# Reading a minibinder's interface with dephospho-CoA kinase

The target, dephospho-CoA kinase: MIIIGITGTLGAGKGTIVNLLKEKGFLHYSARDFIVETIEKEGLEVNRDSMTLIGNRLREEHSPSYIIESLYHRAKESGKNSIIESVRNPKEVEFLRQKEDFLLIAVDADIKIRYQRILQRKSSTDNVSFETFKQNEEREMQSNDVNAQNLKACIEKADIVVDNSGTIEDLKQKIEEIWKIIIKK

The starting minibinder, 94 residues long: MRERAIRLMQRLIRILERGAERTGDYRGLRFLIEQARRIIERLRNEPLGRNQLFGIYVFVAYAYPTLEARRRALTGDDRREVEEILRELRRAYQ

The predicted pose of the binder on its target:
């Protein structure tokens, strides 16, 4: 049984990698879904405000890695190859690294490609230029923003960085190579 | 084992750098070189166990076909060296 943690830069295509691994029989345990479950158990509406509130509360009342620890234990109980998505901070990586059956994959892509993907997906009136997007990302990486610094540190700890700058066929081949390595261990 | 793993990764970086020089494809191999350097940093500063060795093995096993796909990137000697690195890592994590 292998557990794969997924992390990555904004717009890199983590969801696509999750779907390709699910085609290989992996179960998917989502941090988002865990938070949604908690919101619904408390009788609240699911929206951006409740996602932020409940996510922050879970981490503060228990630990920075609590959500990922909970997902790990569900995956372990299943006994099946599983995806934990998304790993977002170094405390989550620290916890998962203590497990003999864990691999951390980061997804990244060329910044211009990530920009184009974000624009297409959001369909928003927010017409941020590429230069502004690039400057905003660079400022976030240099800032004391805890979430940005935690994600950067998490990505730097990955076992593999998958470059998703190409086609879906290119990505499929990369995931196939990783899967072949995993099943041969 | 820590020092041995660091030496294996340093050998891999030299192979990747030679491949980049032979092909002129610095962009295509830069991600692999940067990741190998990050692995060395983790080996110097973090606990080493079976999980970490497995992750390093997976990285090298993933990098090998990427490097093979580029014409003239691997000499016969460099190919044999990558295969030796893989064998050593596989023994280490098992």
């Amino acid at each position: 049984m292998i557990i794969i943690g997924i992390t990555g830069t904004l717009g890199a295509g983590k969801g696509t990698i999750v779907n390709l691994l699910k085609e290989k029989g992996f179960l998917h345990y989502s941090a988002r879904d865990f938070i949604v479950e908690t919101i619904e158990k408390e009788g609240l509406e699911v929206n951006r405000d409740s996602m932020t509130l409940i996510g922050n509360r879970l981490r503060e009342e228990h630990s920075p890695s609590y959500i990922i620890e909970s997902l790990y234990h569900r995956a372990k109980e299943s006994g099946k190859n599983s995806i934990i998505e998304s790993v977002r901070n170094p405390k989550e990586v620290e916890f998962l690294r203590q497990k003999e059956d864990f691999l951390l994959i980061a997804v990244d892509a060329d910044i211009k490609i990530r920009y184009q993907r974000i624009l297409q997906r959001k369909s928003s009136t927010d017409n941020v230029s590429f230069e502004t997007f690039k400057q905003n990302e660079e400022r976030e990486m240099q800032s004391n923003d805890v979430n940005a610094q935690n994600l950067k540190a998490c990505i730097e700890k990955a076992d593999i960085v998958v470059d998703n700058s190409g086609t879906i066929e290119d990505l499929k081949q990369k995931i196939e190579e990783i899967w072949k390595i995993i099943i041969k261990k | 084992m820590r020092e041995r793993a660091i030496r294996l990764m340093q050998r891999l970086i030299r192979i990747l750098e030679r491949g980049a020089e032979r092909t002129g494809d610095y962009r295509g191999l830069r991600f692999l070189i940067e990741q190998a350097r990050r692995i060395i940093e983790r080996l110097r500063n973090e606990p080493l166990g079976r999980n970490q060795l497995f992750g390093i093995y997976v990285f090298v096993a993933y990098a090998y076909p990427t490097l093979e796909a580029r014409r003239r990137a691997l000499t016969g000697d460099d190919r044999r060296e990558v295969e030796e690195i893989l064998r050593e890592l596989r023994r280490a994590y098992q």

The target site has a hydrophobic patch, formed by strand residues I2, L103 and I160 and helix residues I178, I181 and I182. Charged residues, including R97, E156, K157, D159 and D163, lie alongside it. The binder lays helix 3 on the patch, while helix 2 meets much of the charged border.

All structures here are computed, and every verdict on binding is a prediction drawn from them, not a measurement. Each round makes substitutions in the best design so far, called the template, and is judged against it.

## Round 1: Y62F

Binder Y62, in helix 3, rests against target I160, K174 and I178. The predicted binding call for Y62F is essentially no change.

Phenylalanine keeps the same neighbors, suggesting that the ring matters more than its hydroxyl. The starting design remains the template.

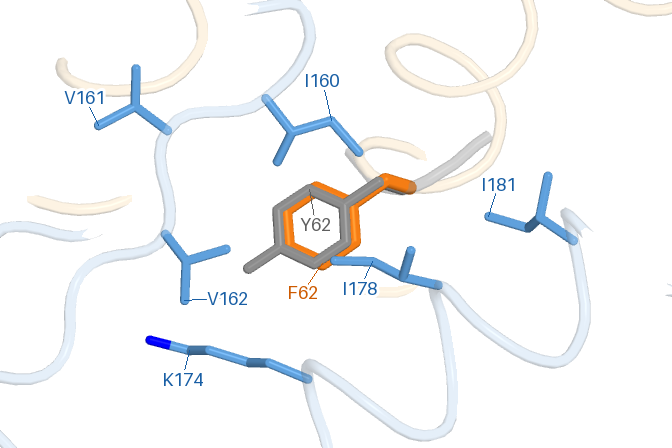
Y62F among target I160, K174 and I178, with the old side chain gray, the new one orange and target residues blue. Each close-up shows one of several predicted models, with close polar atoms joined by dashes; the description keeps to bonds found in a majority of the models.

## Round 2: F54W

Binder F54, also in helix 3, touches target I2 and K185. The binder bearing F54W is predicted to engage the target more tightly than the template does.

Tryptophan meets target D101, F102, L103, I182 and K185, and binder V58 now reaches I182 too. The larger ring probably fills this surface better, outweighing losses that include the salt bridge from binder R50 to target E100. F54W enters the template.

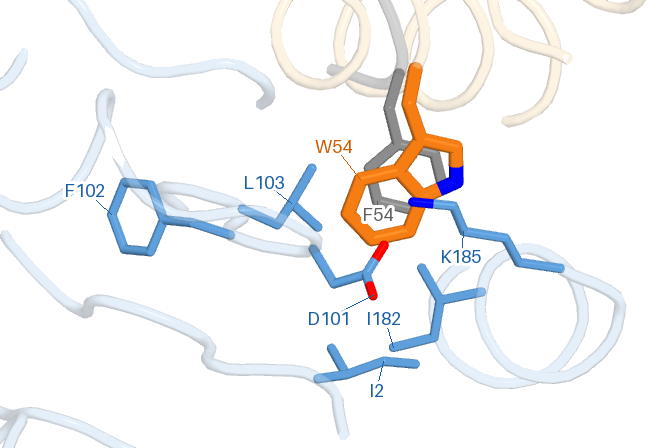
F54W beside target I2, D101, F102, L103, I182 and K185.

## Round 3: R27K+G55S+A61V

Binder R27, in helix 2, grazes target D110. In helix 3, G55 brushes target L103 and D159, and A61 sits against target I181. Together, these substitutions make the modeled binding worse.

K27 holds no steady contact, S55 hydrogen-bonds to target D159, and V61 stays on I181, while binder V58 loses target I182. Extra bulk may disturb the seating of helix 3, though this round cannot single out a cause. The template stands.

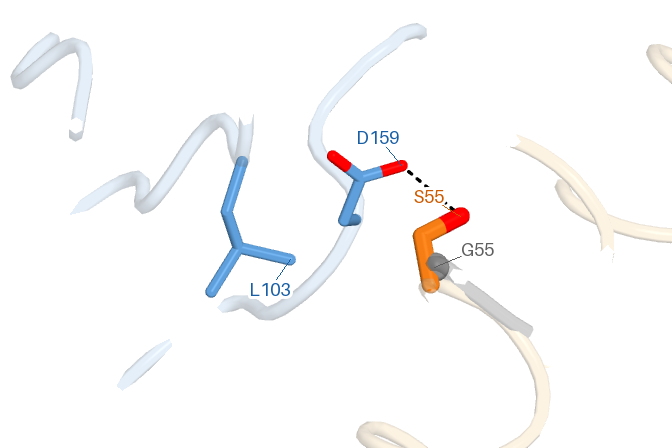
G55S beside target L103 and D159.

## Round 4: Q52S

Binder Q52, in helix 3, only just reaches target R97. Here the call for Q52S is that predicted binding is sharply down.

The variant cannot be placed reliably on the target, and the light original contact does not explain so large a drop. The template keeps Q52.

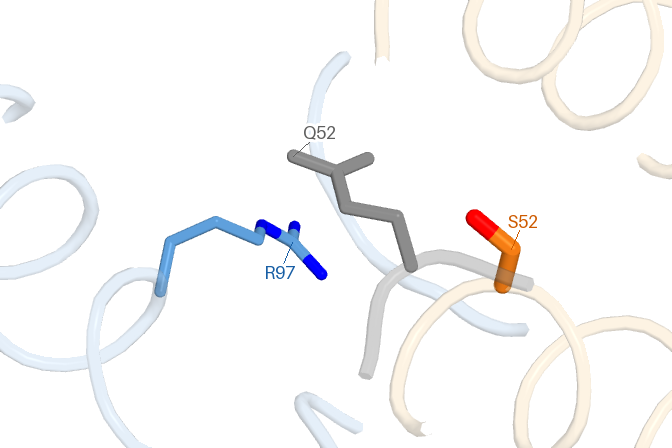
Q52S near target R97.

## Round 5: F31W+Q35L+I39V

All three positions lie in binder helix 2. F31 leans on target V161 and D163, Q35 hydrogen-bonds to the target backbone at A158 and D159, and I39 skims D159. Following these substitutions, the binder is expected to bind much more weakly.

The binder shifts: W31 and L35 touch target V161, V39 has no steady partner, and binder Y62 loses target K174. Leucine cannot make glutamine's hydrogen bonds, but the bulkier ring at 31 could equally be responsible. None is kept.

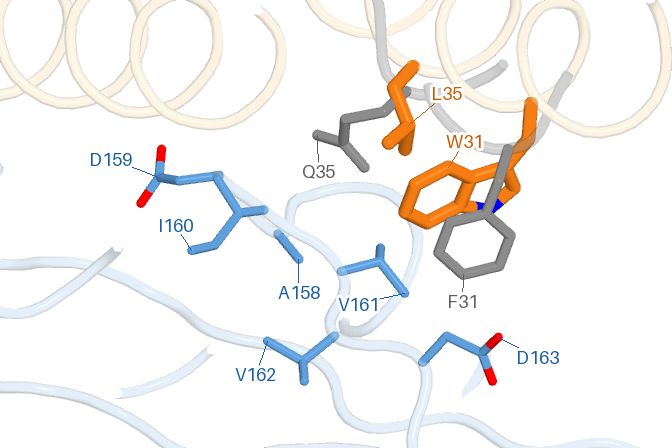
F31W+Q35L along target A158, D159, V161 and D163.

## Round 6: F31R+N51H+Y57S

Binder F31 contacts target V161 and D163. In helix 3, N51 hydrogen-bonds to the target backbone at K99 and F102, and Y57 grazes target I181. With these substitutions, the binder appears in the model to bind far less tightly.

R31 forms salt bridges with target D108 and D163, H51 keeps the backbone bonds and adds target R97, and S57 still grazes I181. Binder R42, however, lets go of target K157. The contacts do not clearly explain the drop, and they show why attractive new pairings are no guarantee. The template is unchanged.

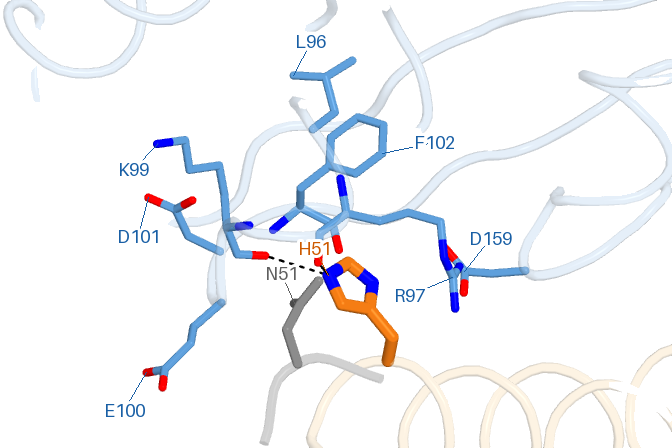
N51H near target R97, K99 and F102.

## Round 7: T23S+Q35T+R38H

Binder T23, in helix 1, has no steady target contact. In helix 2, Q35 bonds to the target backbone at A158 and D159, and R38 lies against target E156. The predicted binding call for this set is a gain.

S23 remains unengaged, T35 makes only glancing contacts, and H38 stays on E156. Binder R42 gains packing against target R97 and a hydrogen bond to the E156 backbone. Shorter side chains may let helix 2 settle more comfortably, but no single substitution can take the credit. All three join F54W in the template.

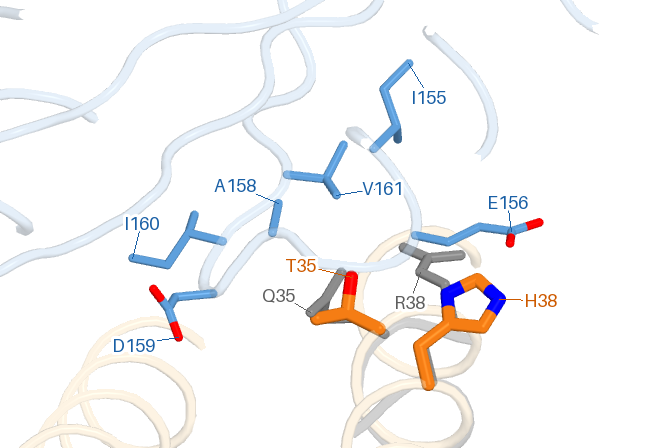
Q35T+R38H beside target E156, A158, D159 and V161.

## Round 8: W54E

Binder W54 now nestles among target I2, D101, L103, I182 and K185. The binder bearing W54E is predicted to engage the target far less tightly than the template does.

It adopts a different pose, with E54 hydrogen-bonding to target Q173. Glutamate probably suits the original spot poorly, since it removes the broad ring and puts a negative charge among hydrophobic side chains and near target D101. W54 stays.

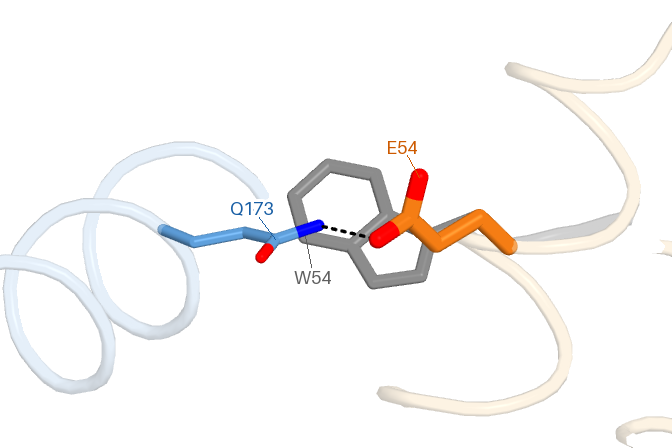
W54E and target Q173, with the template overlaid on the variant's pose.

## Round 9: R42F+A61L+P65E

Binder R42, in helix 2, lies against target K157 and R97 despite their like charges, and bonds to the backbone of target E156 and K157. In helix 3, A61 touches target I181 and P65 touches target E177. These substitutions make the modeled binding much worse.

No dependable pose emerges. Plausible causes include the loss of arginine's hydrogen bonds, crowding at 61 and repulsion between binder E65 and target E177. The set is dropped.

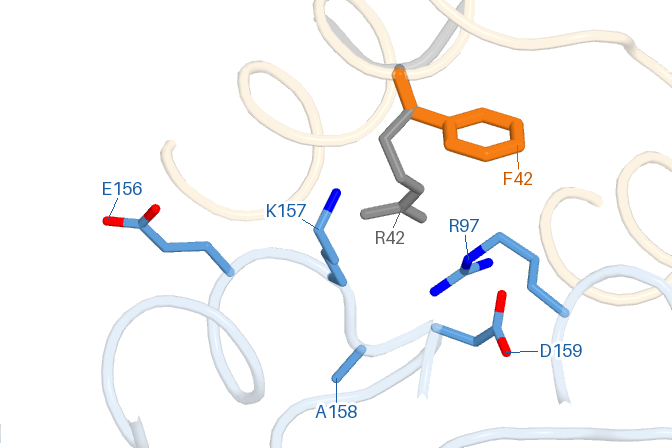
R42F near target R97, E156 and K157, with the variant overlaid on the template's pose.

## Round 10: A61V

Binder A61 presents its small methyl group to target I181. The call for A61V alone is that predicted binding is down.

Valine still touches I181, but binder V58 loses target I182, just as in round 3. The branched side chain likely props helix 3 away from the target helix, which could also account for that earlier result. The template keeps alanine.

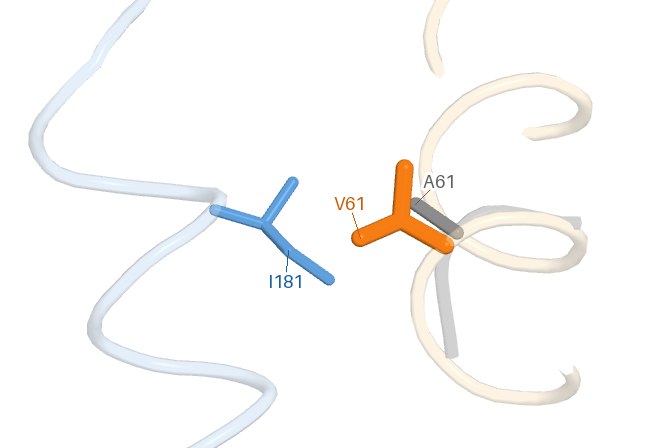
A61V facing target I181.

## Round 11: Y93F

Binder Y93, in helix 4, lightly brushes target K185. Following Y93F, the binder is expected to bind far more weakly.

F93 has no steady contact, the pose shifts, and binder F31 loses target D108, V161 and D163. The hydroxyl might support the binder's own fold, but its slight target contact leaves the result unexplained. Y93 is retained.

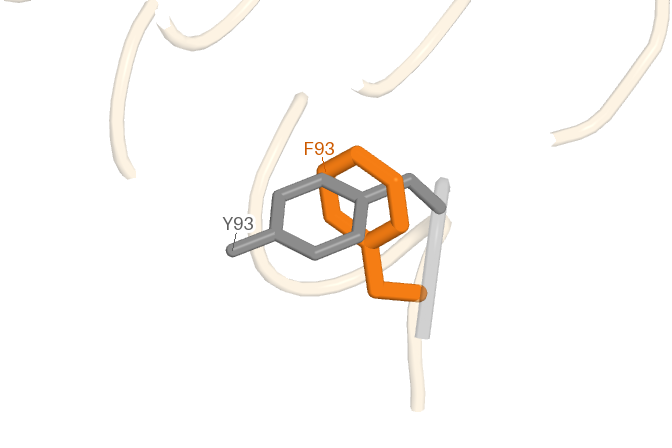
Y93F, with the template overlaid on the variant's pose and no target residue near enough to draw.

## Round 12: H38D+W54Y+A61V

Binder H38 touches target E156, W54 covers the patch around target L103 and I182, and A61 meets target I181. With these substitutions, the modeled binder appears to bind much less tightly.

It sits in a different pose, where D38 merely grazes target K185, Y54 target Q173 and E177, and V61 target K174. A61V is already unfavorable alone, so this combination says little about tyrosine at 54. The template stands.

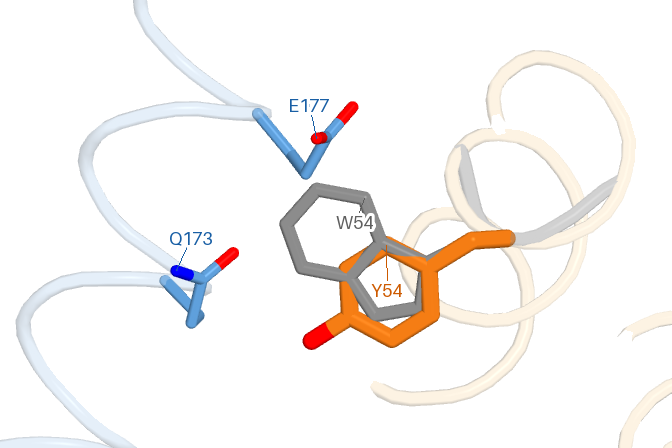
W54Y with target Q173 and E177, the template overlaid on the variant's pose.

## Round 13: H38D

Binder H38, resting on target E156, now changes alone. The predicted binding call for H38D is a large loss.

D38 finds no steady partner and the pose shifts. Binder R42 loses target R97 and the E156 backbone, while binder N51 loses its bond to target K99. Repulsion from E156 is a likely reason, consistent with arginine and histidine both being accommodated here. H38 stays.

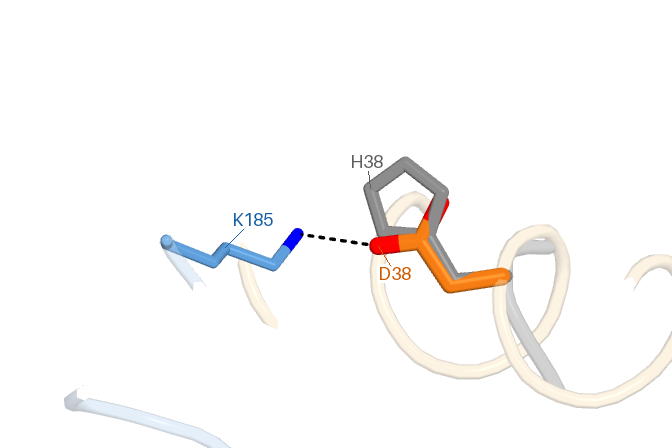
H38D and target K185, with the template overlaid on the variant's pose.

## Round 14: R42Y+E46D+F59I

Binder R42 bonds to the target backbone at E156 and K157, and loop residue E46 forms a salt bridge with K157. Binder F59, in helix 3, skims target D159 and I160. The binder bearing these substitutions is predicted to engage the target much less tightly than the template does.

Its placement is too uncertain to assign contacts. Tyrosine probably cannot reproduce arginine's bonds, and aspartate may fall short of K157, but the three effects cannot be separated. None is carried forward.

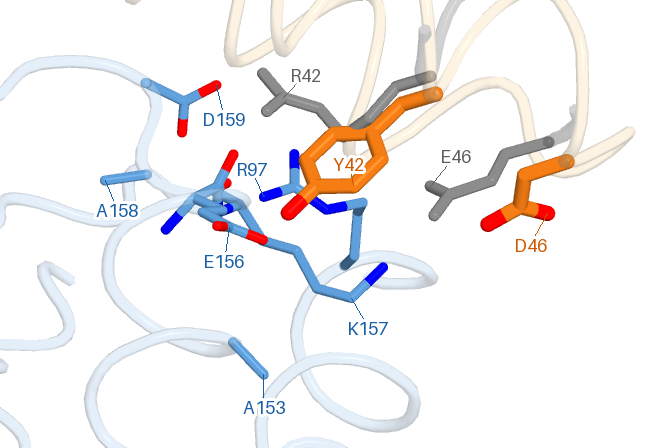
R42Y+E46D near target R97, E156 and K157, with the variant overlaid on the template's pose.

## Round 15: H38Y+G55D+A61M

Binder H38 contacts target E156, G55 lies just within reach of target L103 and D159, and A61 meets target I181. These substitutions make the modeled binding worse.

In a different pose, Y38 rests on target I181 and K184, D55 pairs with target K180 near the like-charged E177, and M61 grazes target K174. An acid beside target D159, or added bulk, may disfavor the original arrangement. The template is kept.

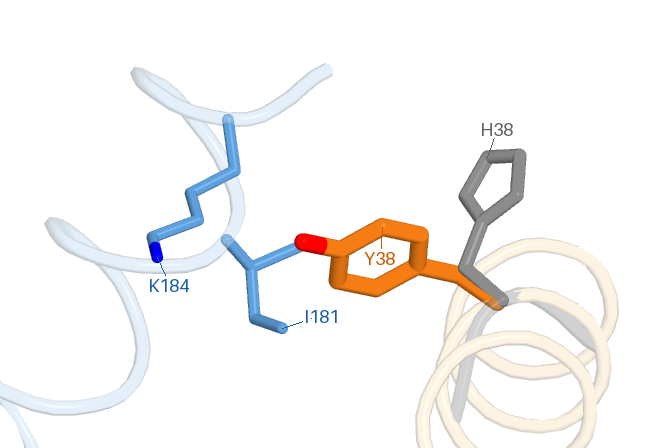
H38Y with target I181 and K184, the template overlaid on the variant's pose.

## The final design and what the target wants

The best design carries T23S+Q35T+R38H+F54W. It is predicted to bind far better than the start, and its interface is modeled with confidence.

Its sequence: MRERAIRLMQRLIRILERGAERSGDYRGLRFLIETARHIIERLRNEPLGRNQLWGIYVFVAYAYPTLEARRRALTGDDRREVEEILRELRRAYQ

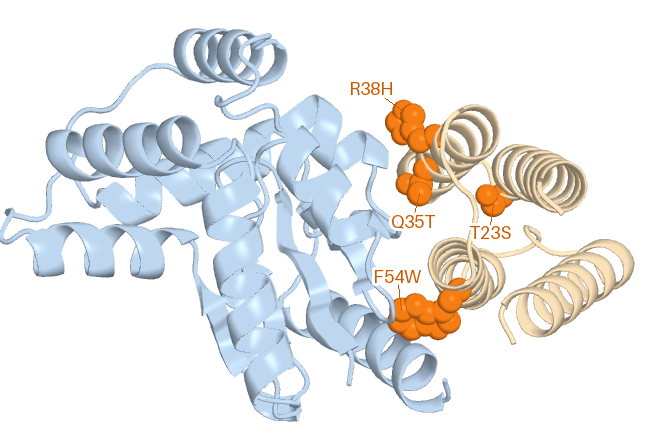
The final complex, with the target pale blue, the binder pale orange and side chains that differ from the start as orange spheres.

The predictions favor a close hydrophobic fit along binder helix 3: tryptophan at 54, valine at 58, a small alanine at 61 and an aromatic ring at 62, with or without its hydroxyl.

Around that core, the favored design uses polar side chains to hold the target backbone, through binder R42, N51 and Q52. Binder H38 rests on target E156, binder F31 covers target V161 and D163, and binder E46 pairs with target K157. Positions 31, 42, 46 and 51 change only in combinations, so their individual needs are less certain.

The predictions argue against acids at binder positions 38 and 54 and against extra bulk at 61. They also favor keeping binder Q52 and Y93, since a residue with little target contact is not necessarily free to change.